# Reading a nanobody interface, variant by variant

The target is an Asp23/Gls24 family envelope stress response protein from Pseudoclavibacter.

Target sequence: MIERERVADAVEAAALGTPGVVELLPIVGIHLGSLHVDVGTSEGAVSVTVRVRVDSSTPQGQIVEGLAARIKAAALAMLPIGTVVRVRVRVHAISGRG

Starting nanobody, numbered sequentially along the chain: ELQLVESGGGLVQAGGSLTVSCAASGFTFGITDMGWSRQAPGKERELVAMINSGGGTYYADTVEGRFTISRDNAKNTLYLQMNSLKPEDTAMYYCVAFSLSRGPGGKVYEVYWGQGTQVTVSG

This is the structural model for those sequences.
Amino acid sequence: MIERERVADAVEAAALGTPGVVELLPIVGIHLGSLHVDVGTSEGAVSVTVRVRVDSSTPQGQIVEGLAARIKAAALAMLPIGTVVRVRVRVHAISGRG
Amino acid sequence: ELQLVESGGGLVQAGGSLTVSCAASGFTFGITDMGWSRQAPGKERELVAMINSGGGTYYADTVEGRFTISRDNAKNTLYLQMNSLKPEDTAMYYCVAFSLSRGPGGKVYEVYWGQGTQVTVSG
């Protein structure tokens, strides 16, 4: 029913296209998605989790908000109408321009 | 469930002022950060102001000195006072809330938005 790989691929593309996201880091999860995107079910919703390194020259809240909006939209596009999607963004400890 | 409802948008002349409000309900104590983002047609969202639970504020360079964010915890209401408005401030303004949890290796954010309130600056 849920095609987790298709969701993960769409989310990965959206995340990589987000201003201020420097790198999408591997994520350790219990769900079958992809190396960089955890896609699972949580409390009746589809949960999507990414782990990112962000650019230090842009305020972190701005990057996180933009990223969350993009990956939520990308996930919804691959899911049945009415699916509730929750997005979690794990920010790797602040690093330089990396 | 957390609900955010914006109000106070409208049409205002360039150089004018406007205050938008966001009523929060269903909110459990522990949300750490709230703010305002805006989106004009065909543009990316821009986070223009934030306020944390301790009262610390952030403003985007595009609005610094003109906009003021404040929070009334007794009313569960967030405000954005906008002064010296310019046509480029025209946008849908969204209340945003960040739910923060901590896990191994750092912070985990969830982001919530309201439906938005339109601000249009003419002239």
């Amino acid at each position: 029913m849920i095609e987790r790989e298709r969701v993960a691929d769409a989310v990965e593309a959206a995340a990589l296209g987000t201003p201020g996201v420097v790198e999408l880091l591997p994520i350790v999860g219990i769900h079958l998605g992809s190396l960089h995107v955890d896609v699972g079910t949580s409390e009746g919703a589809v949960s999507v989790t990414v782990r990112v390194r962000v650019d230090s020259s842009t305020p972190q809240g701005q990057i996180v908000e933009g990223l969350a909006a993009r990956i939520k939209a990308a996930a919804l596009a691959m899911l049945p109408i009415g699916t509730v999607v929750r997005v979690r963004v794990r920010v790797h400890a602040i690093s330089g321009r990396g | 469930e957390l609900q955010l409802v914006e109000s106070g948008g409208g049409l205002v002349q360039a150089g004018g002022s406007l205050t938008v409000s966001c009523a929060a309900s269903g909110f459990t104590f522990g949300i750490t950060d709230m703010g305002w983002s805006r989106q004009a047609p065909g543009k990316e969202r821009e986070l223009v102001a934030m306020i944390n639970s301790g009262g610390g504020t952030y403003y985007a360079d595009t609005v610094e000195g003109r906009f003021t964010i404040s929070r009334d915890n007794a009313k569960n209401t967030l405000y954005l006072q906008m002064n010296s408005l310019k046509p480029e401030d025209t946008a849908m303004y969204y209340c945003v809330a960040f739910s923060l949890s901590r896990g191994p290796g750092g912070k985990v954010y969830e982001v919530y938005w309201g439906q938005g309130t339109q601000v249009t600056v003419s002239g």

All structures and effects on binding here are a prediction model's presumably reasonable guesses, and none has been measured.

## The middle of CDR3

Q: What happens if the binder takes P to A at position 104, Y to P at 109 and V to L at 111?

A: Predicted affinity falls far below the starting design, our baseline. There, binder Y109 lies against target V64 and V91 and hydrogen-bonds to target Q60 and, backbone to backbone, V89. Binder V111 rests on target A68, and P104 grazes target R90. The variant cannot be placed reliably. Proline lacks a backbone NH and may disrupt strand pairing, though its effect is not isolated.

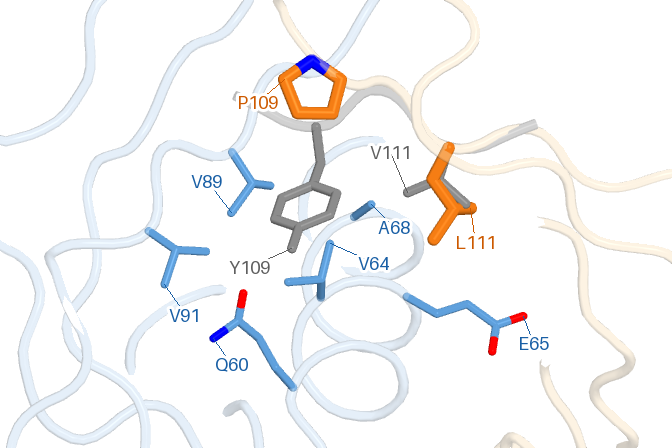
Y to P at 109 and V to L at 111, overlaid on the baseline pose near target V64, A68 and V89, with old side chains gray, new ones orange and target residues blue. In every panel, a dashed line is a polar contact in that particular model; the text goes by what most predictions agree on, which may be fewer bonds.

Q: How about P to Y at position 104 with Y to M at 109?

A: This variant ranks lower. Binder M109 keeps the backbone bond to target V89 and the contact with V91, but loses Q60 and V64, while binder Y104 finds no lasting partner. A flexible methionine probably covers the two valines less well than a ring.

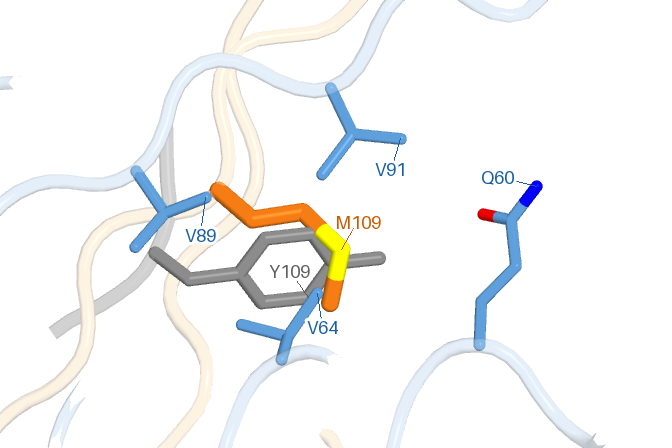
Y to M at 109, beside target Q60, V64, V89 and V91.

Q: And P to M at position 104 with Y to F at 109?

A: It comes out about level, so the baseline stays. Binder F109 retains target V64, V89 and V91, losing only the bond to Q60. Binder M104 still skims target R90, and E110 gains a salt bridge to target R88. The ring at 109 seems to matter more than its hydroxyl.

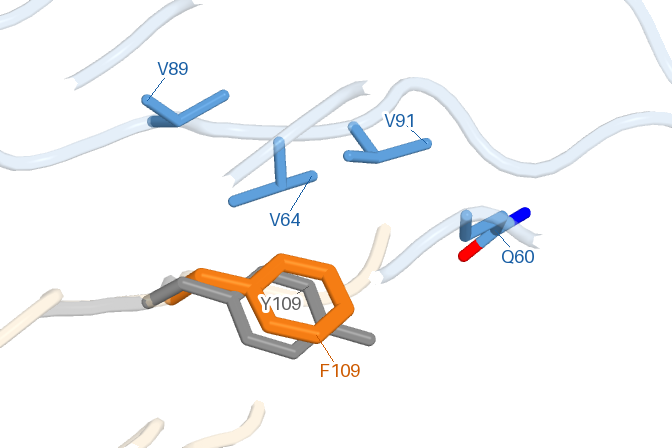
Y to F at 109, beside target Q60, V64, V89 and V91.

Q: What follows from Y to G at position 109 and E to L at 110?

A: The pair underperforms badly in silico, with no dependable pose. Glycine has no side chain to cover the target valines, and leucine removes a negative charge beside target R88. Either could contribute.

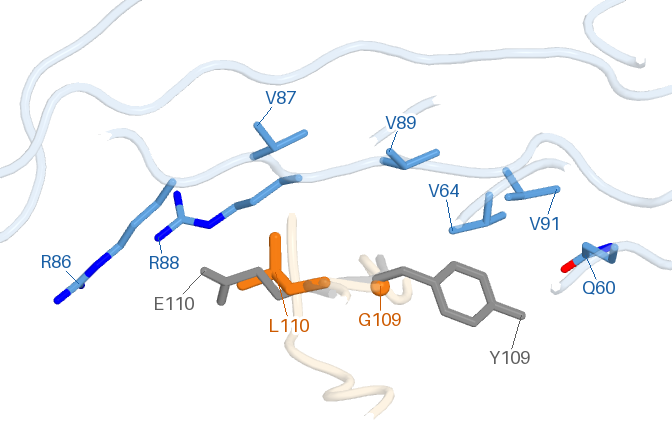
Y to G at 109 and E to L at 110, overlaid on the baseline pose near target V64, R88 and V91.

Q: Where do F to R at position 98, K to Q at 107 and Y to N at 109 lead?

A: They come out far behind in the prediction, and their contacts are uncertain. In the baseline, binder F98 sits on target helix residues G61, V64 and E65, while K107 pairs with the backbone of target V91. Trading two aromatic rings for polar groups plausibly costs too much packing.

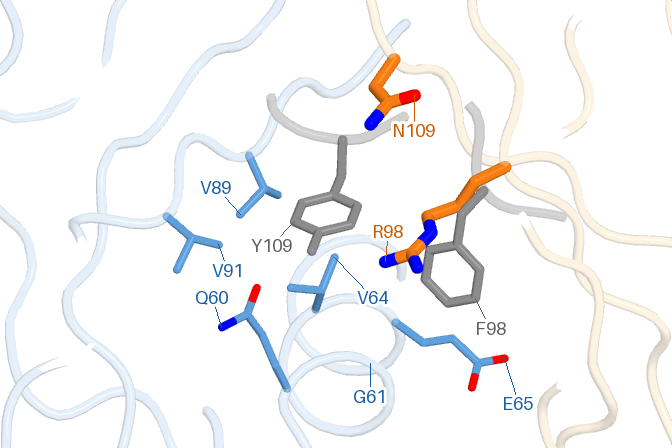
Y to N at 109 and F to R at 98, overlaid on the baseline pose near target G61, V64 and V91.

## CDR3 beside the target's arginines

Q: What do G to D at position 106 and K to F at 107 do?

A: Predicted affinity rises sharply, and this variant becomes the baseline. Binder G106 only brushed target V91; D106 presses against it and forms salt bridges with target R51 and R90. Binder F107 keeps the backbone bond to V91 and adds contact with target A93. Adding an acid and removing a lysine should both suit this positively charged surface.

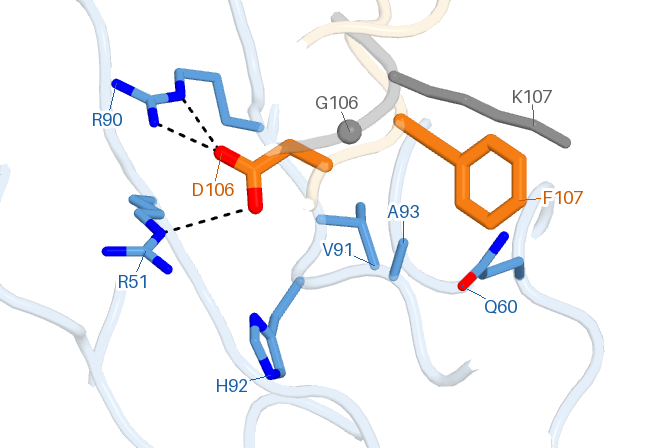
G to D at 106 and K to F at 107, with target R51, R90, V91 and A93.

## Contacts around the target helix

Q: How does the binder fare with Y to K at position 58, F to D at 98 and E to D at 110?

A: It ranks far lower and has no trustworthy pose. In the baseline, Y58 in CDR2 meets target P59 and Q62, F98 covers target G61 and E65, and E110 leans on target R88. An aspartate at 98 may both lose packing and repel E65.

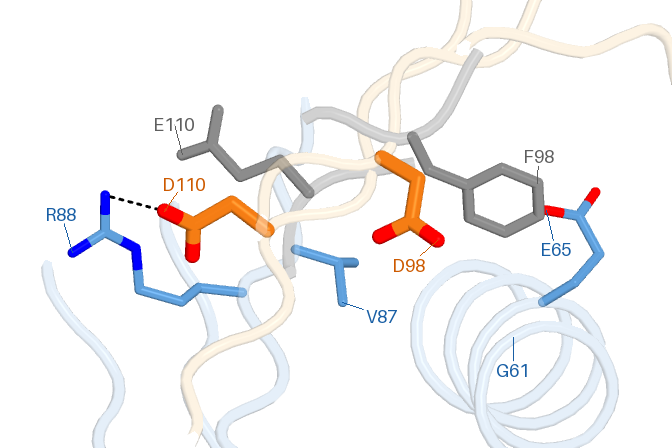
E to D at 110 and F to D at 98, with target G61, E65 and R88.

Q: What if Y to K at position 58 and F to D at 98 come with V to T at 111?

A: This set is also predicted to impair binding severely, again without a reliable pose. Binder E110 is intact, so suspicion falls on the two shared mutations, although a polar threonine facing target A68 could add to the cost.

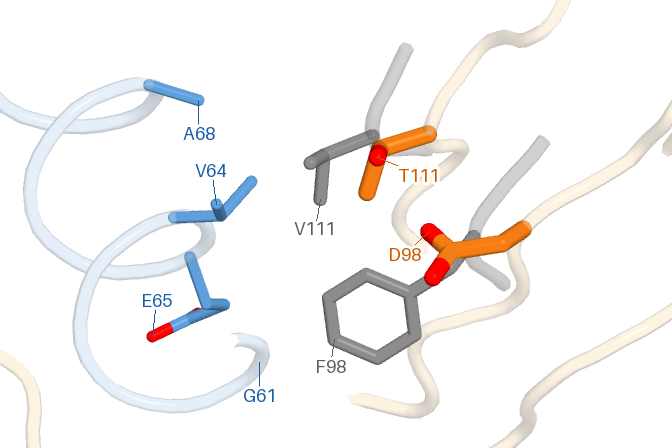
V to T at 111 and F to D at 98, overlaid on the baseline pose near target G61, E65 and A68.

Q: What about R to F at position 102 with V to T at 111?

A: Predicted affinity falls steeply. Binder position 102 loses a glancing contact with target A93, while T111 still rests on target A68. Elsewhere, binder R45 leaves target E65, as L47 and Y58 gain packing on target E65 and Q62, respectively. These small shifts do not explain so large a drop.

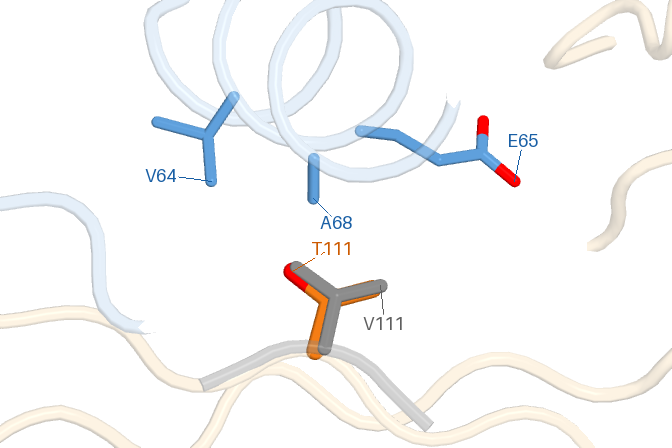
V to T at 111, with target V64, E65 and A68.

Q: And R to I at position 102, F to Y at 107 and V to T at 111?

A: The variant comes out far behind in the prediction. Binder Y107 keeps the contacts of F107, I102 has no stable partner, and T111 now only grazes target A68 and its neighbours. Threonine is a plausible cause, since it puts a hydroxyl where valine offers the helix a methyl group.

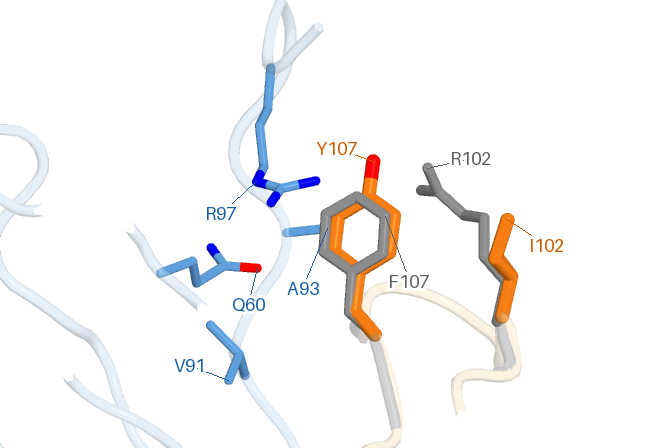
F to Y at 107 and R to I at 102, with target Q60, V91 and A93.

## Along the target strand

Q: What comes of V to L at position 108 and Y to N at 109?

A: They rank far lower, leaving the binding mode unresolved. Binder V108 lies on target R90 in the baseline. Leucine is a mild substitute, so losing the ring at 109 is the likelier explanation.

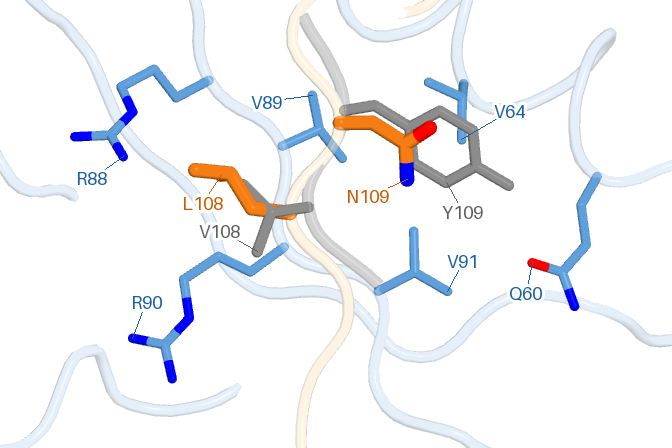
Y to N at 109 and V to L at 108, with target V64, R90 and V91.

Q: How do F to N at position 107 and V to F at 108 compare with the baseline?

A: They roughly tie and are not kept. Binder N107 trades contact with target A93 for a hydrogen bond to Q60, keeping its backbone bond. Binder F108 still lies on target R90, L47 gains target E65, and E110 forms a salt bridge with target R86. Gains may offset the loss.

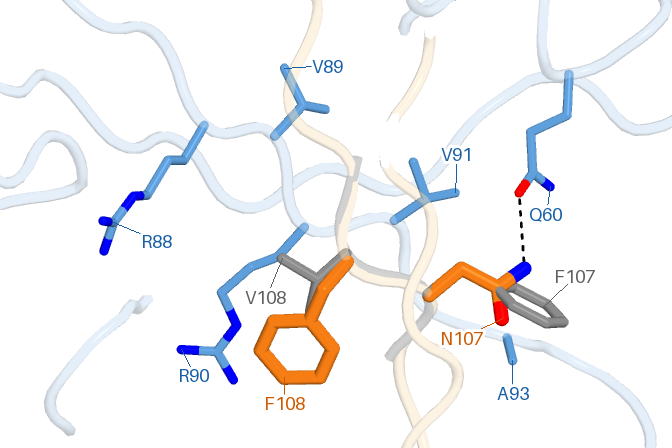
F to N at 107 and V to F at 108, with target Q60, R90 and A93.

Q: What if F to N at position 107 is paired with D to T at 106?

A: The variant underperforms heavily in silico. Binder T106 loses both salt bridges, to target R51 and R90, and N107 holds only its backbone bond to target V91. Since N107 is tolerated in the previous variant, the missing charge is probably the main cost.

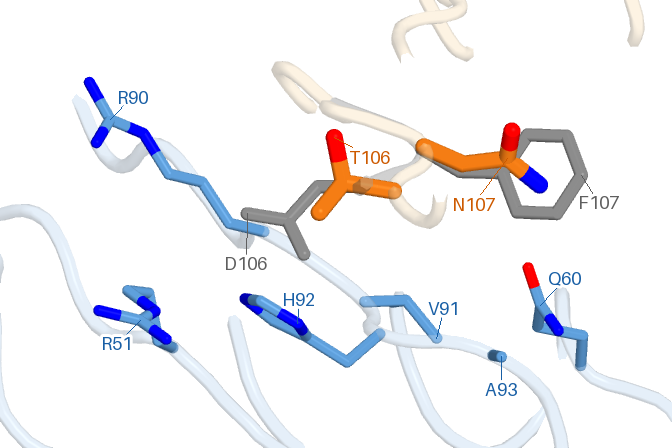
D to T at 106 and F to N at 107, with target R51, R90 and V91.

Q: What about D to E at position 106, F to Y at 107 and V to I at 108?

A: Predicted affinity holds about steady, and the baseline stands. Binder E106 keeps the salt bridge to target R90 but loses R51. Binder Y107 behaves like F107, and I108 reaches target R88 as well as R90. One salt bridge at 106 may suffice.

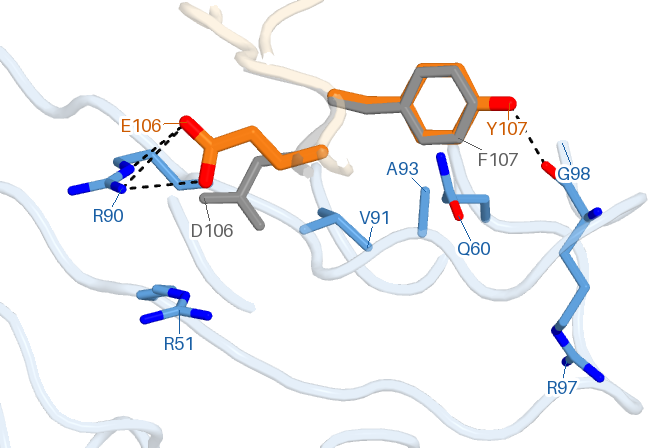
D to E at 106 and F to Y at 107, with target R51, R90 and A93.

Q: What is the effect of R to L at position 102 and G to H at 105?

A: The ranking hardly moves, and neither is kept. Binder H105 preserves glycine's backbone bond to target A93, which needs no particular side chain. Binder L102 has no steady contact, and E110 slips off target R88. R102 thus looks dispensable, which points toward T111 in the earlier variants that change both.

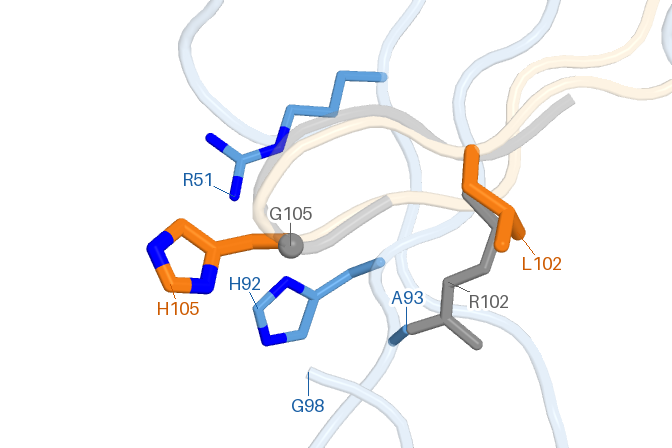
G to H at 105 and R to L at 102, with target R51, H92 and A93.

## Across helix and strand

Q: What happens with V to I at position 96, F to L at 98 and E to N at 110?

A: Together they are predicted to improve binding, and they become the baseline. Binder I96 settles against target E65, which V96 only grazed. Binder L98 keeps target G61 and exchanges E65 for V64, while N110 hydrogen-bonds to target R88 where E110 simply leaned on it.

The surroundings shift too. Binder L47 and M50 gain packing on the target helix, while S37 and R45 lose a hydrogen bond and packing, respectively, with target E65, and binder E44 loses its salt bridge to target R70. A snugger hydrophobic fit is plausible, but no single mutation can take the credit.

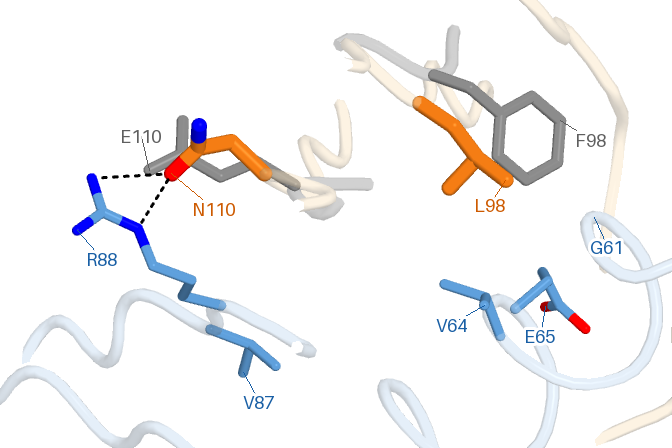
F to L at 98 and E to N at 110, with target G61, V64 and R88.

Q: Where do D to E at position 106 and N to E at 110 leave the design?

A: It ranks about the same, so the baseline remains. Binder E106 again bridges to target R90 without R51, and E110 replaces the hydrogen bond to target R88 with a salt bridge. That arginine appears to accept either an amide or an acid.

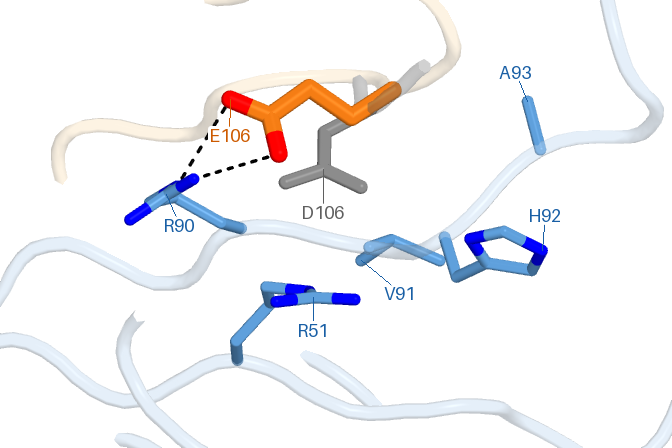
D to E at 106, with target R51, R90 and V91.

Q: And I to V at position 96, D to E at 106 and F to Y at 107?

A: The prediction is essentially unchanged, and none is carried forward. Binder V96 contacts target E65 as I96 does, E106 holds target R90 alone, and Y107 retains target V91 and A93. Isoleucine's extra carbon seems unnecessary in this setting.

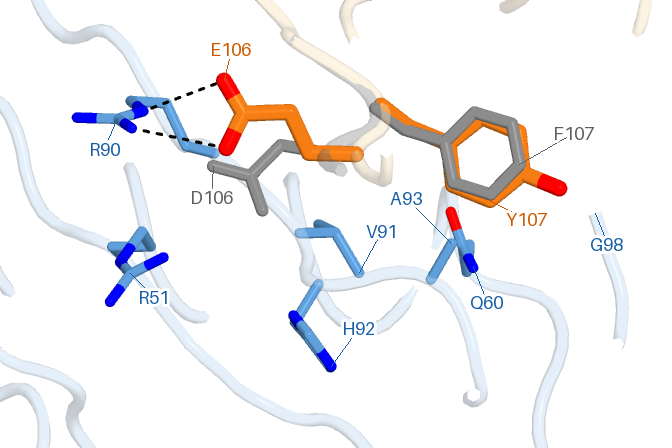
D to E at 106 and F to Y at 107, with target R51, R90, V91 and A93.

Q: What results from Y to K at position 58, N to D at 110 and V to T at 111?

A: The variant comes out behind in the prediction. Binder K58 scarcely reaches target Q62, where Y58 rested. Binder D110 makes a salt bridge with target R88, and T111 keeps valine's contacts while adding a hydrogen bond to the backbone of target V87. These polar bonds apparently fail to repay the loss of nonpolar surface.

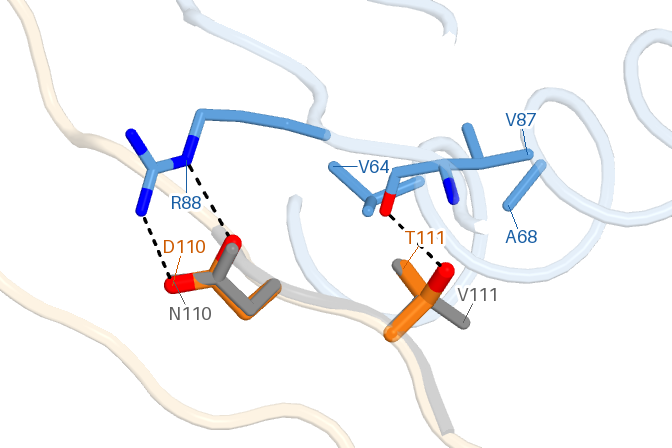
V to T at 111 and N to D at 110, with target A68, V87 and R88.

## The interface as a whole

The best design carries V to I at position 96, F to L at 98, G to D at 106, K to F at 107 and E to N at 110. It far outperforms the start in silico, with a confidently modelled interface.

Final sequence: ELQLVESGGGLVQAGGSLTVSCAASGFTFGITDMGWSRQAPGKERELVAMINSGGGTYYADTVEGRFTISRDNAKNTLYLQMNSLKPEDTAMYYCIALSLSRGPGDFVYNVYWGQGTQVTVSG

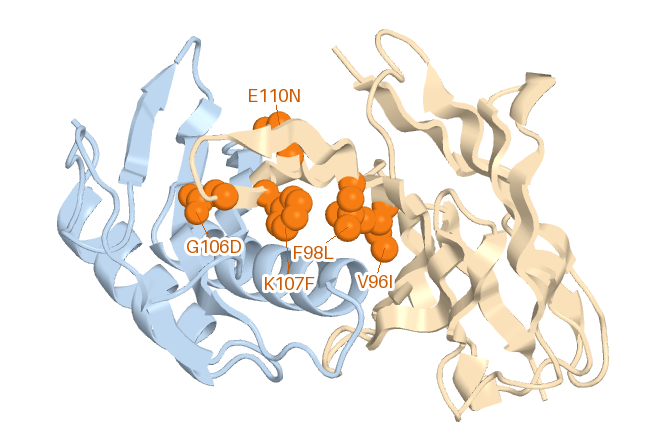
The final complex, with the target pale blue, the binder pale orange and side chains that differ from the start as orange spheres.

The predictions favor a CDR3 whose backbone pairs with the target, through binder positions 105, 107, 109 and 111 against target A93, V91, V89 and V87. Along that stretch they favor D or E at 106, facing target R90, and an aromatic ring at 109 over target V64 and V91. Binder position 107 accepts F or Y, 108 tolerates several hydrophobic residues, and 110 can meet target R88 with N or E.

Against the target helix, they favor nonpolar packing from the binder: V or I at 96, L or F at 98 and V at 111, supported by L47, M50, Y58 and W113. Although the evidence comes from combined mutations, the predictions advise against removing the acid at 106 or the ring at 109, placing a charge at 98 or lysine at 58, and putting threonine at 111.